Designing a nanobody against a YhcH/YjgK/YiaL family protein

A glutamate on a loop of the target meets the backbone of the nanobody's CDR2, marking one end of the binding site. The target is a YhcH/YjgK/YiaL family protein from Pseudobutyrivibrio, possibly a single domain of it. All structures and binding outcomes here are computer predictions, not measurements.

Target sequence: MKTINDIDARIERVSKMLLAGEYEDVPSGILADGTPYRISEYETKDAKDCIIESHRNHIDVQFVISGSEWINLYAGSGLTSVGEYNAEADAEFWQDGIIESRTIMRPGSIMVIKENVPHMGCVQIDGPEKVKKLVCKIEA

Starting nanobody: EVQLVESGGGQVETGGSLRLSCQASGSGFSEYLMAWFRQRPGKEREFVATIAPGGLSTTYGSSVKGRFTISRDNAKSTVYLQMNSLKPEDTAVYYCYAKLDAPISWGQGTQVTVSS

Here is the predicted structure of the unmutated complex.
């Protein structure tokens, strides 16, 4: 079991590597500290076509390489379950919910999404836009 | 972003069966959580079924459990929805859905019409 200081330090190291461009531009890879990452390219959508998700056993460090999107963070109450927890993907999905905050992610933006925090990404700002985003997964 | 194309929709009588297919293109299909959603006339898009990347875990919406079966063939990059004992209320556009970390990918949909 890792301590909170160990996890926070890893998040900080990962964030510094991402900001410094210390990753390969490949669909999936491993950072110098062994942290796996994926790079995805997609087009943003209307919020109605996006889904709320959460992860039980990992922390996302999300880094926008190009394009921009909204990311909504939700309260832990008021959510309606969509299917069951998928342990293989470490994901579960939700409908309905109360937005606690939302943020525009721009090139160079980093967001840390802790375990069990419901969130919705891929939300368009002013219509569809291509986004290239790197996501690191850190075990909690 | 993975590209998804649904097929297999059509018209069928009450009690009949249909099998929908969703062909994925792009790499990494075997790592995606795959799902089916549907949108009935005048309704919001609703959950139908999910299948884990390894194919071992499936979940279903309460209105279709016992009648519909989701499956996948990772070698063919395809997910299926076997629909049995169809009812008029199953009439909808059925959408394939793929999720990894990000992004969200939807197919264009395939129409299923169940006549009485």
């Amino acid at each position: 079991m890792k301590t909170i200081n160990d996890i926070d330090a890893r998040i900080e190291r990962v964030s510094k590597m991402l900001l410094a461009g210390e990753y390969e531009d490949v669909p999936s890879g491993i950072l110098a500290d062994g942290t796996p990452y994926r790079i995805s390219e997609y087009e943003t959508k209307d919020a109605k076509d996006c889904i709320i998700e959460s992860h039980r056993n990992h922390i996302d460090v999300q880094f926008v390489i190009s394009g921009s999107e909204w990311i909504n963070l939700y309260a832990g109450s008021g959510l309606t379950s969509v299917g069951e927890y998928n342990a293989e993907a470490d994901a579960e999905f939700w409908q309905d919910g109360i937005i606690e905050s939302r943020t525009i992610m721009r090139p160079g933006s980093i967001m840390v999404i802790k375990e069990n925090v419901p969130h919705m990404g891929c939300v368009q700002i002013d219509g569809p836009e291509k986004v290239k985003k790197l996501v690191c997964k850190i075990e909690a | 972003e993975v590209q998804l194309v649904e097929s297999g929709g059509g018209q069928v009588e009450t009690g009949g069966s249909l099998r929908l297919s969703c062909q994925a293109s792009g790499s990494g299909f075997s790592e995606y959580l795959m799902a089916w959603f549907r949108q009935r006339p005048g309704k919001e898009r609703e959950f139908v079924a999910t299948i884990a990347p390894g194919g071992l875990s499936t979940t279903y919406g309460s209105s279709v459990k016992g009648r519909f079966t989701i499956s996948r063939d990772n070698a063919k990059s395809t997910v299926y929805l076997q629909m049995n004992s169809l009812k008029p209320e199953d009439t909808a556009v059925y959408y394939c859905y793929a999720k990894l970390d990000a992004p969200i990918s939807w197919g264009q949909g395939t129409q299923v019409t169940v006549s009485s």

Numbering runs sequentially along each chain, without an antibody scheme. The glutamate is the target's E88. Elsewhere, the nanobody's CDR3 lies across strands bearing R38, Y42 and K137, while its framework reaches D49 and V82 on target loops. Each step mutates the working design, the best so far, and is compared with it.

1. What does A52G do in CDR2, where the nanobody's alanine rests against the target's E88? The variant is expected to be a stronger binder and becomes the working design. The glycine only grazes the target's N86 and E88, but the nanobody's L56 and S57 now lie against E88. Removing the methyl group probably gives CDR2 the room or flexibility to settle around the glutamate.

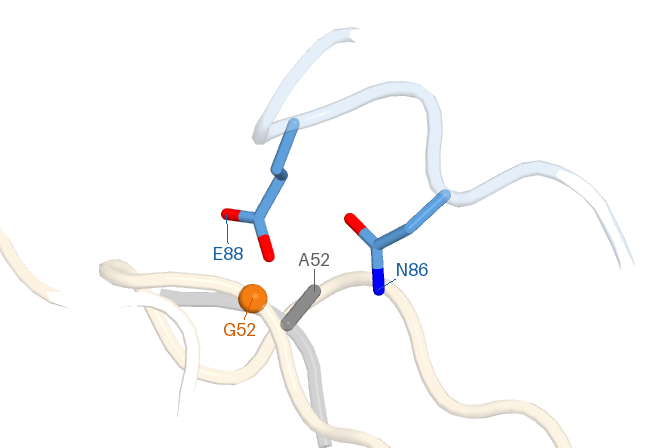
A52G beside the target's N86 and E88, with the old side chain in gray, the new one in orange and target residues in blue. Each close-up shows one of several predicted models, with close polar atoms joined by dashes; some don't hold up in repeat predictions, and the text doesn't count them.

2. How does D101G fare, given that this CDR3 aspartate forms salt bridges with the target's R38 and K137 and touches V135? The predicted loss is large, and the mutation is dropped. No reliable binding arrangement emerges. Glycine offers the two positive side chains no counter-charge and may also loosen the loop.

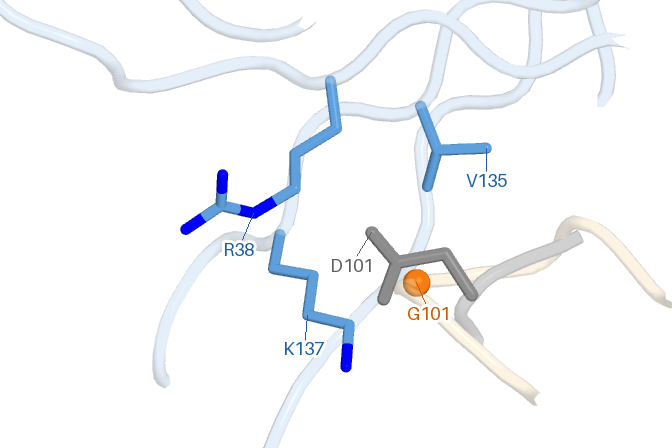
D101G with the target's R38, V135 and K137.

3. What happens with G52L, which puts leucine where the nanobody's glycine lightly brushes the target's N86 and E88? This variant is expected to be a much weaker binder, so glycine stays. The complex cannot be modelled with confidence. Since even alanine ranks below glycine, leucine probably crowds the meeting of CDR2 and the target loop.

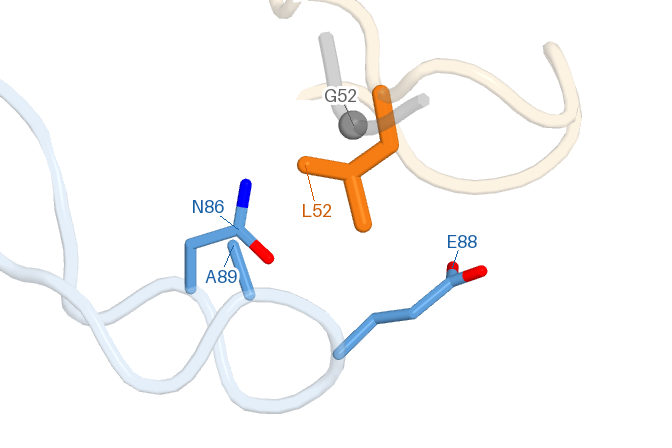
G52L near the target's N86, E88 and A89.

4. What comes of P103L, at a CDR3 proline that sits on the target's S40 and Y42? Predicted binding is about the same, and proline is retained. Leucine keeps the contact with Y42 but not S40. Other contacts shift both ways: the nanobody's K99 gains one with the target's I51, for example, while its F37 loses one. Either nonpolar side chain seems able to cover the tyrosine.

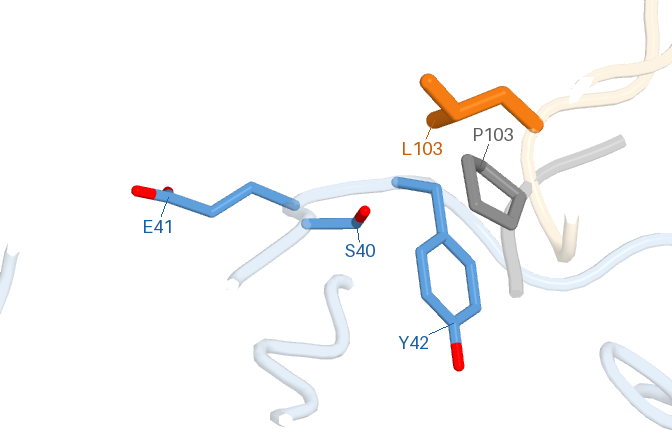
P103L against the target's S40, E41 and Y42.

5. In CDR2, the nanobody's S57 touches the target's E88 and hydrogen-bonds through its backbone to N86 and E88, so what does S57V change? There is no clear predicted gain or loss, and serine stays. Valine preserves both backbone bonds and adds contact with N86, while the nanobody's L33 comes away from the target's F93. The serine hydroxyl appears dispensable, as one might expect when the main chain does the bonding.

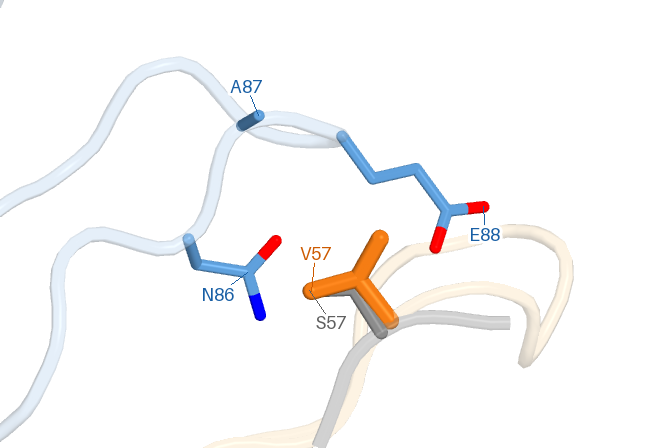
S57V alongside the target's N86, A87 and E88.

6. What is the effect of I51A/I104T, when the nanobody's I51 in CDR2 just skims the target's N86 and its I104 in CDR3 leans on C50 and C122? Predicted binding holds level, and the pair is not adopted. A51 still skims N86, T104 gives up the cysteines for a faint contact with the target's K45, and the nanobody's P53 reaches the target's A89. Neither isoleucine looks essential, although opposing effects could be cancelling.

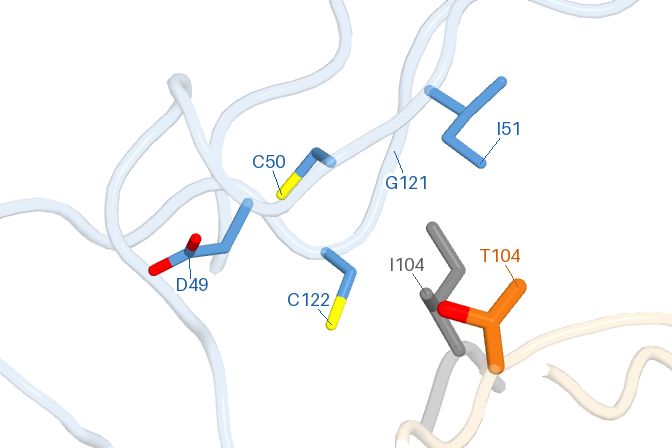
I104T near the target's D49, C50, I51, G121 and C122.

7. How does G52R behave, placing a positive side chain where the nanobody's glycine has only glancing contact with the target's N86 and E88? It brings a large predicted loss and is discarded. No convincing bound structure is found. Arginine could in principle pair with the glutamate, but the results for alanine, leucine and arginine together suggest that space matters more here than charge.

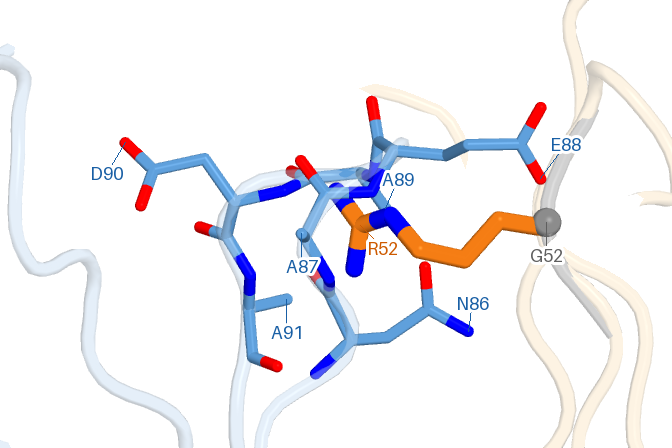
G52R, overlaid on the working design's pose, with the target's loop from N86 to A91.

8. What follows from D101N, which swaps an amide for the nanobody carboxylate that pairs with the target's R38 and K137 beside V135? The variant is expected to be a weaker binder, so aspartate remains. Asparagine touches all three residues and hydrogen-bonds to the backbone of V135, but the salt bridges vanish, and the nanobody's P103 leaves the target's S40 and Y42. The loss is smaller than with glycine, suggesting that both shape and charge contribute.

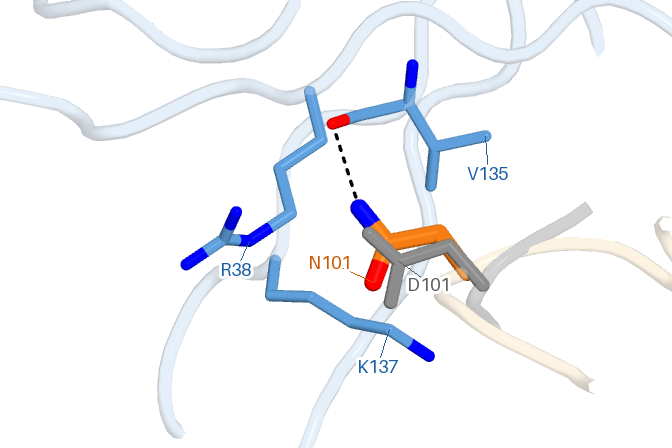
D101N among the target's R38, V135 and K137.

9. Where does P53A/G55S lead, given that the nanobody's P53 presses on the target's E88 and G55 only grazes it? The result is a predicted loss, and the working design stands. The modelled placement is too uncertain to read contacts from. Proline restricts the backbone and glycine allows unusual angles, so either mutation could disturb the CDR2 turn.

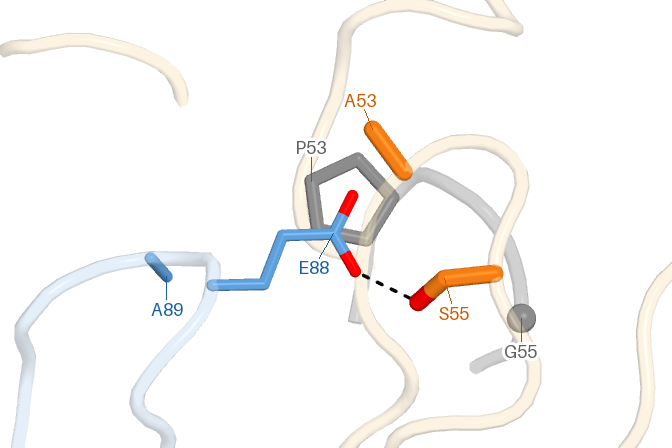
P53A/G55S by the target's E88 and A89.

10. What about D101E/A102I in CDR3, where the aspartate bridges the target's R38 and K137 and the alanine touches Y42? This pair is expected to make a weaker binder and is set aside. The nanobody's E101 still touches R38, V135 and K137 but forms a salt bridge only with R38. Its I102 spreads over the target's S40, Y42 and K133, while P103 loses S40. The longer acid may fit less well between the positive charges, but the bulkier isoleucine could also be responsible.

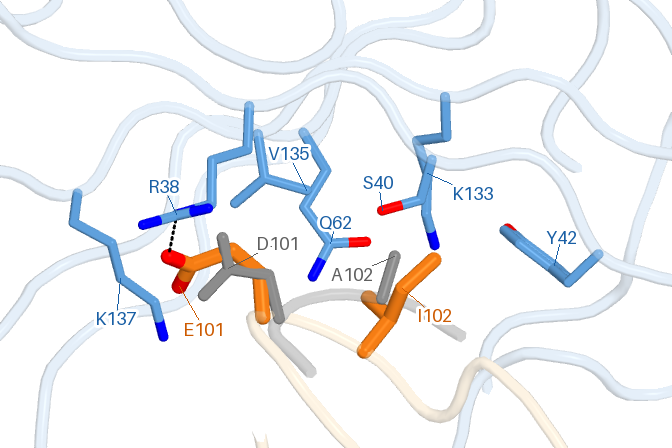
D101E/A102I with nearby target residues, including R38, Y42, K133 and K137.

11. How does P53V/S105G turn out, replacing the CDR2 proline that lies on the target's E88 and a CDR3 serine with no consistent target contact? A much weaker binder is expected, and neither mutation is kept. No dependable complex is obtained. Suspicion falls on the proline, which is also replaced in step 9, though a glycine at 105 could unsettle CDR3.

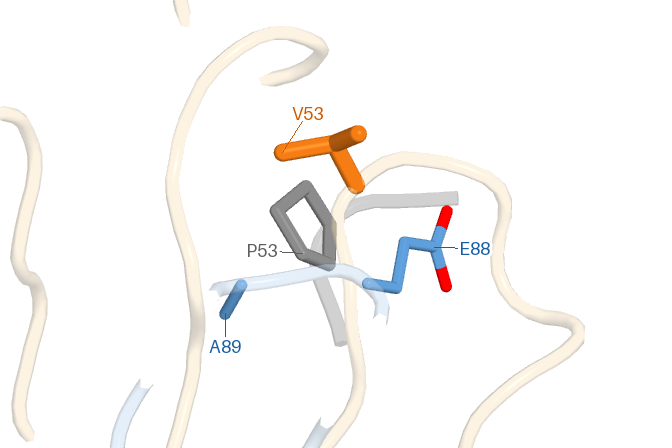
P53V next to the target's E88 and A89.

12. What does S57K make of the nanobody serine that touches the target's E88 and bonds through its backbone to N86 and E88? Predicted binding is essentially unchanged, so serine stays. Lysine keeps the contact and backbone bond with E88, loses the bond to N86 and forms no salt bridge. The nanobody's P103 also slips off the target's S40 and Y42. Merely placing a positive charge near the glutamate seems to earn nothing.

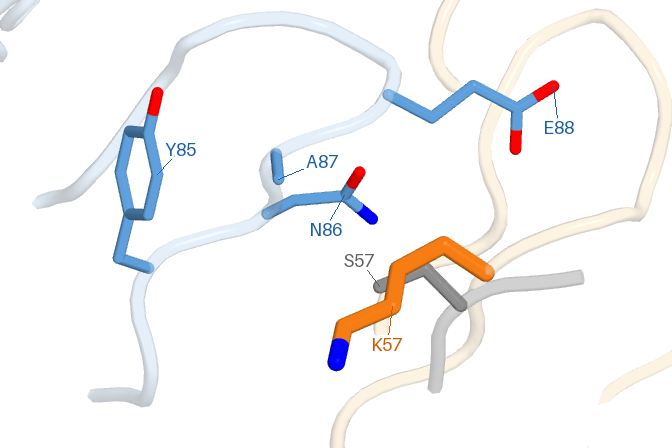
S57K along the target's Y85, N86, A87 and E88.

13. What results from P53N/S57Q, when both old nanobody residues touch the target's E88 and the serine's backbone bonds to N86 and E88? The pair gives a predicted loss and is not carried forward. Q57 retains those bonds and adds others to the target's backbone at Y85, A87 and E88, while N53 hardly reaches E88. Losing the proline may outweigh the new bonds, although the two mutations are not tested separately.

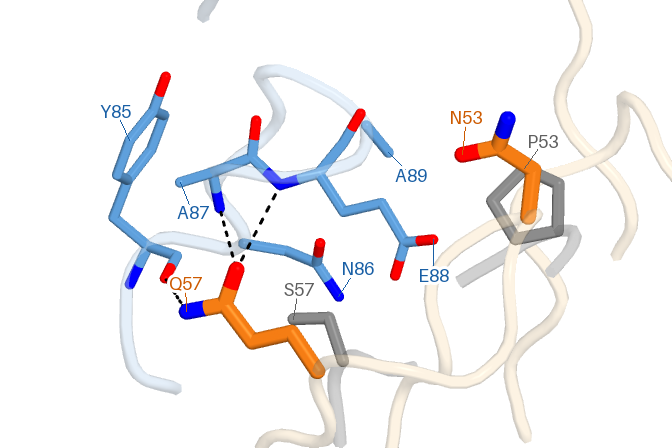
P53N/S57Q with the target's loop from Y85 to A89.

14. How does S57T compare, adding a methyl group to the nanobody serine that lies on the target's E88 and makes backbone bonds to N86 and E88? It is expected to be a weaker binder, and serine is again retained. Threonine hydrogen-bonds to both residues through its side chain and keeps the backbone bond to E88, but not to N86. The contacts do not explain the result: lysine loses that same bond without penalty, and the similarly branched valine is tolerated.

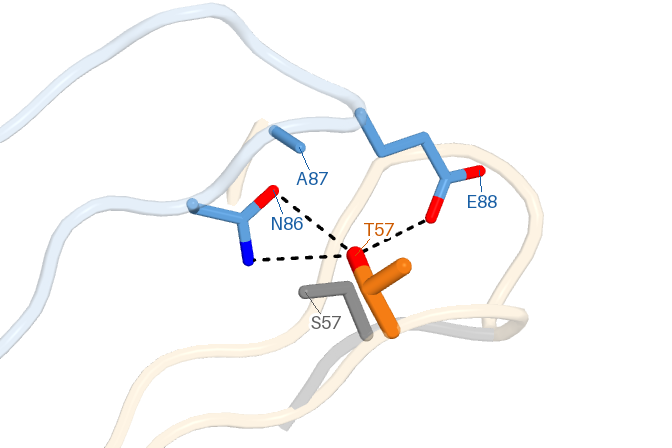
S57T beside the target's N86, A87 and E88.

15. What does L56I/T58S do in CDR2, where the leucine touches the target's E88 and bonds to it through its backbone, and the threonine has no lasting target contact? This is a predicted gain, and both mutations enter the working design. I56 makes the same contacts as leucine, and S58 still has no regular partner on the target. A subtle change in loop shape is possible, but the contacts show no cause, and neither mutation can be credited alone.

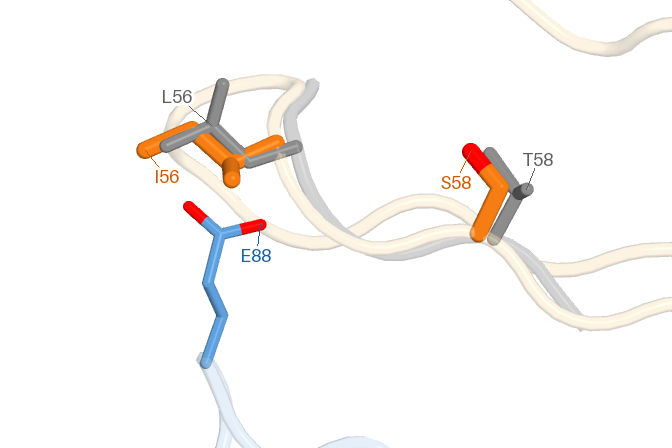
L56I/T58S near the target's E88.

16. What happens with I104Q, at a CDR3 isoleucine that rests on the target's C50 and hydrogen-bonds through its backbone to K45? The variant is expected to be a stronger binder and becomes the working design. Glutamine preserves both interactions and adds a hydrogen bond to the backbone of the target's I51. It is probably long enough to lie along C50 and still reach the main chain with its amide, a bond that isoleucine cannot make and the shorter threonine of step 6 does not show.

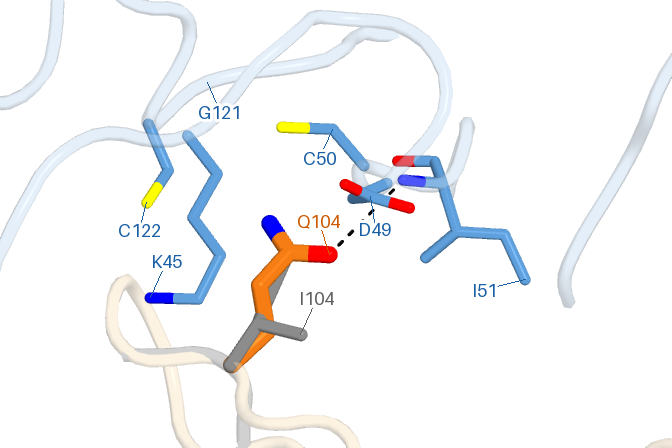
I104Q with the target's K45, D49, C50, I51, G121 and C122.

The best design overall carries A52G/L56I/T58S/I104Q. It is expected to be a much stronger binder than the starting nanobody, and its interface is modelled with confidence.

Final nanobody: EVQLVESGGGQVETGGSLRLSCQASGSGFSEYLMAWFRQRPGKEREFVATIGPGGISSTYGSSVKGRFTISRDNAKSTVYLQMNSLKPEDTAVYYCYAKLDAPQSWGQGTQVTVSS

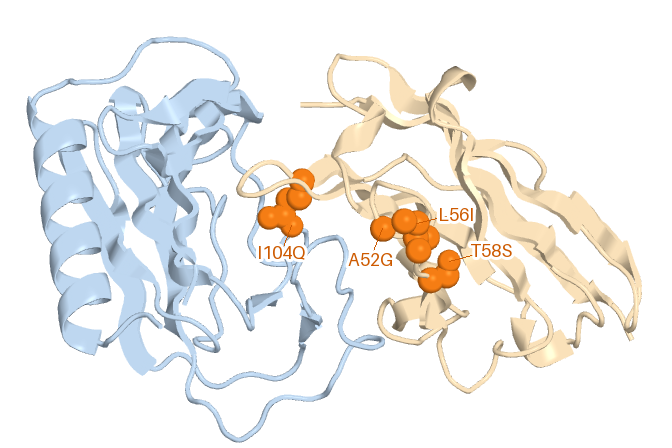
The final complex, with the target in pale blue, the nanobody in pale orange and side chains that differ from the start as orange spheres.

Around the target's E88, the predictions favor a CDR2 that hydrogen-bonds through its backbone at positions 54, 56 and 57. Glycine is preferred at 52, and isoleucine at 56 together with serine at 58. Proline at 53 looks worth keeping, though it is only ever replaced alongside another mutation. Position 57 accepts serine, valine or lysine.

In CDR3, the predictions favor aspartate at 101 between the target's R38 and K137, a nonpolar residue at 103 over Y42, and glutamine at 104 reaching the backbone of the target's I51. The modelled interface also holds salt bridges from the nanobody's E1, E31, R45 and K99 to the target's K45, R38, D49 and E53, respectively. The nanobody's L33 covers the target's F93, and its F37 and F47 cover V82, but none of these supporting positions is mutated here.

The predictions argue against bulk at nanobody position 52, loss of the negative charge at 101 and threonine at 57. They also give no reason to add positive residues at 52 or 57 simply because the target's E88 is close.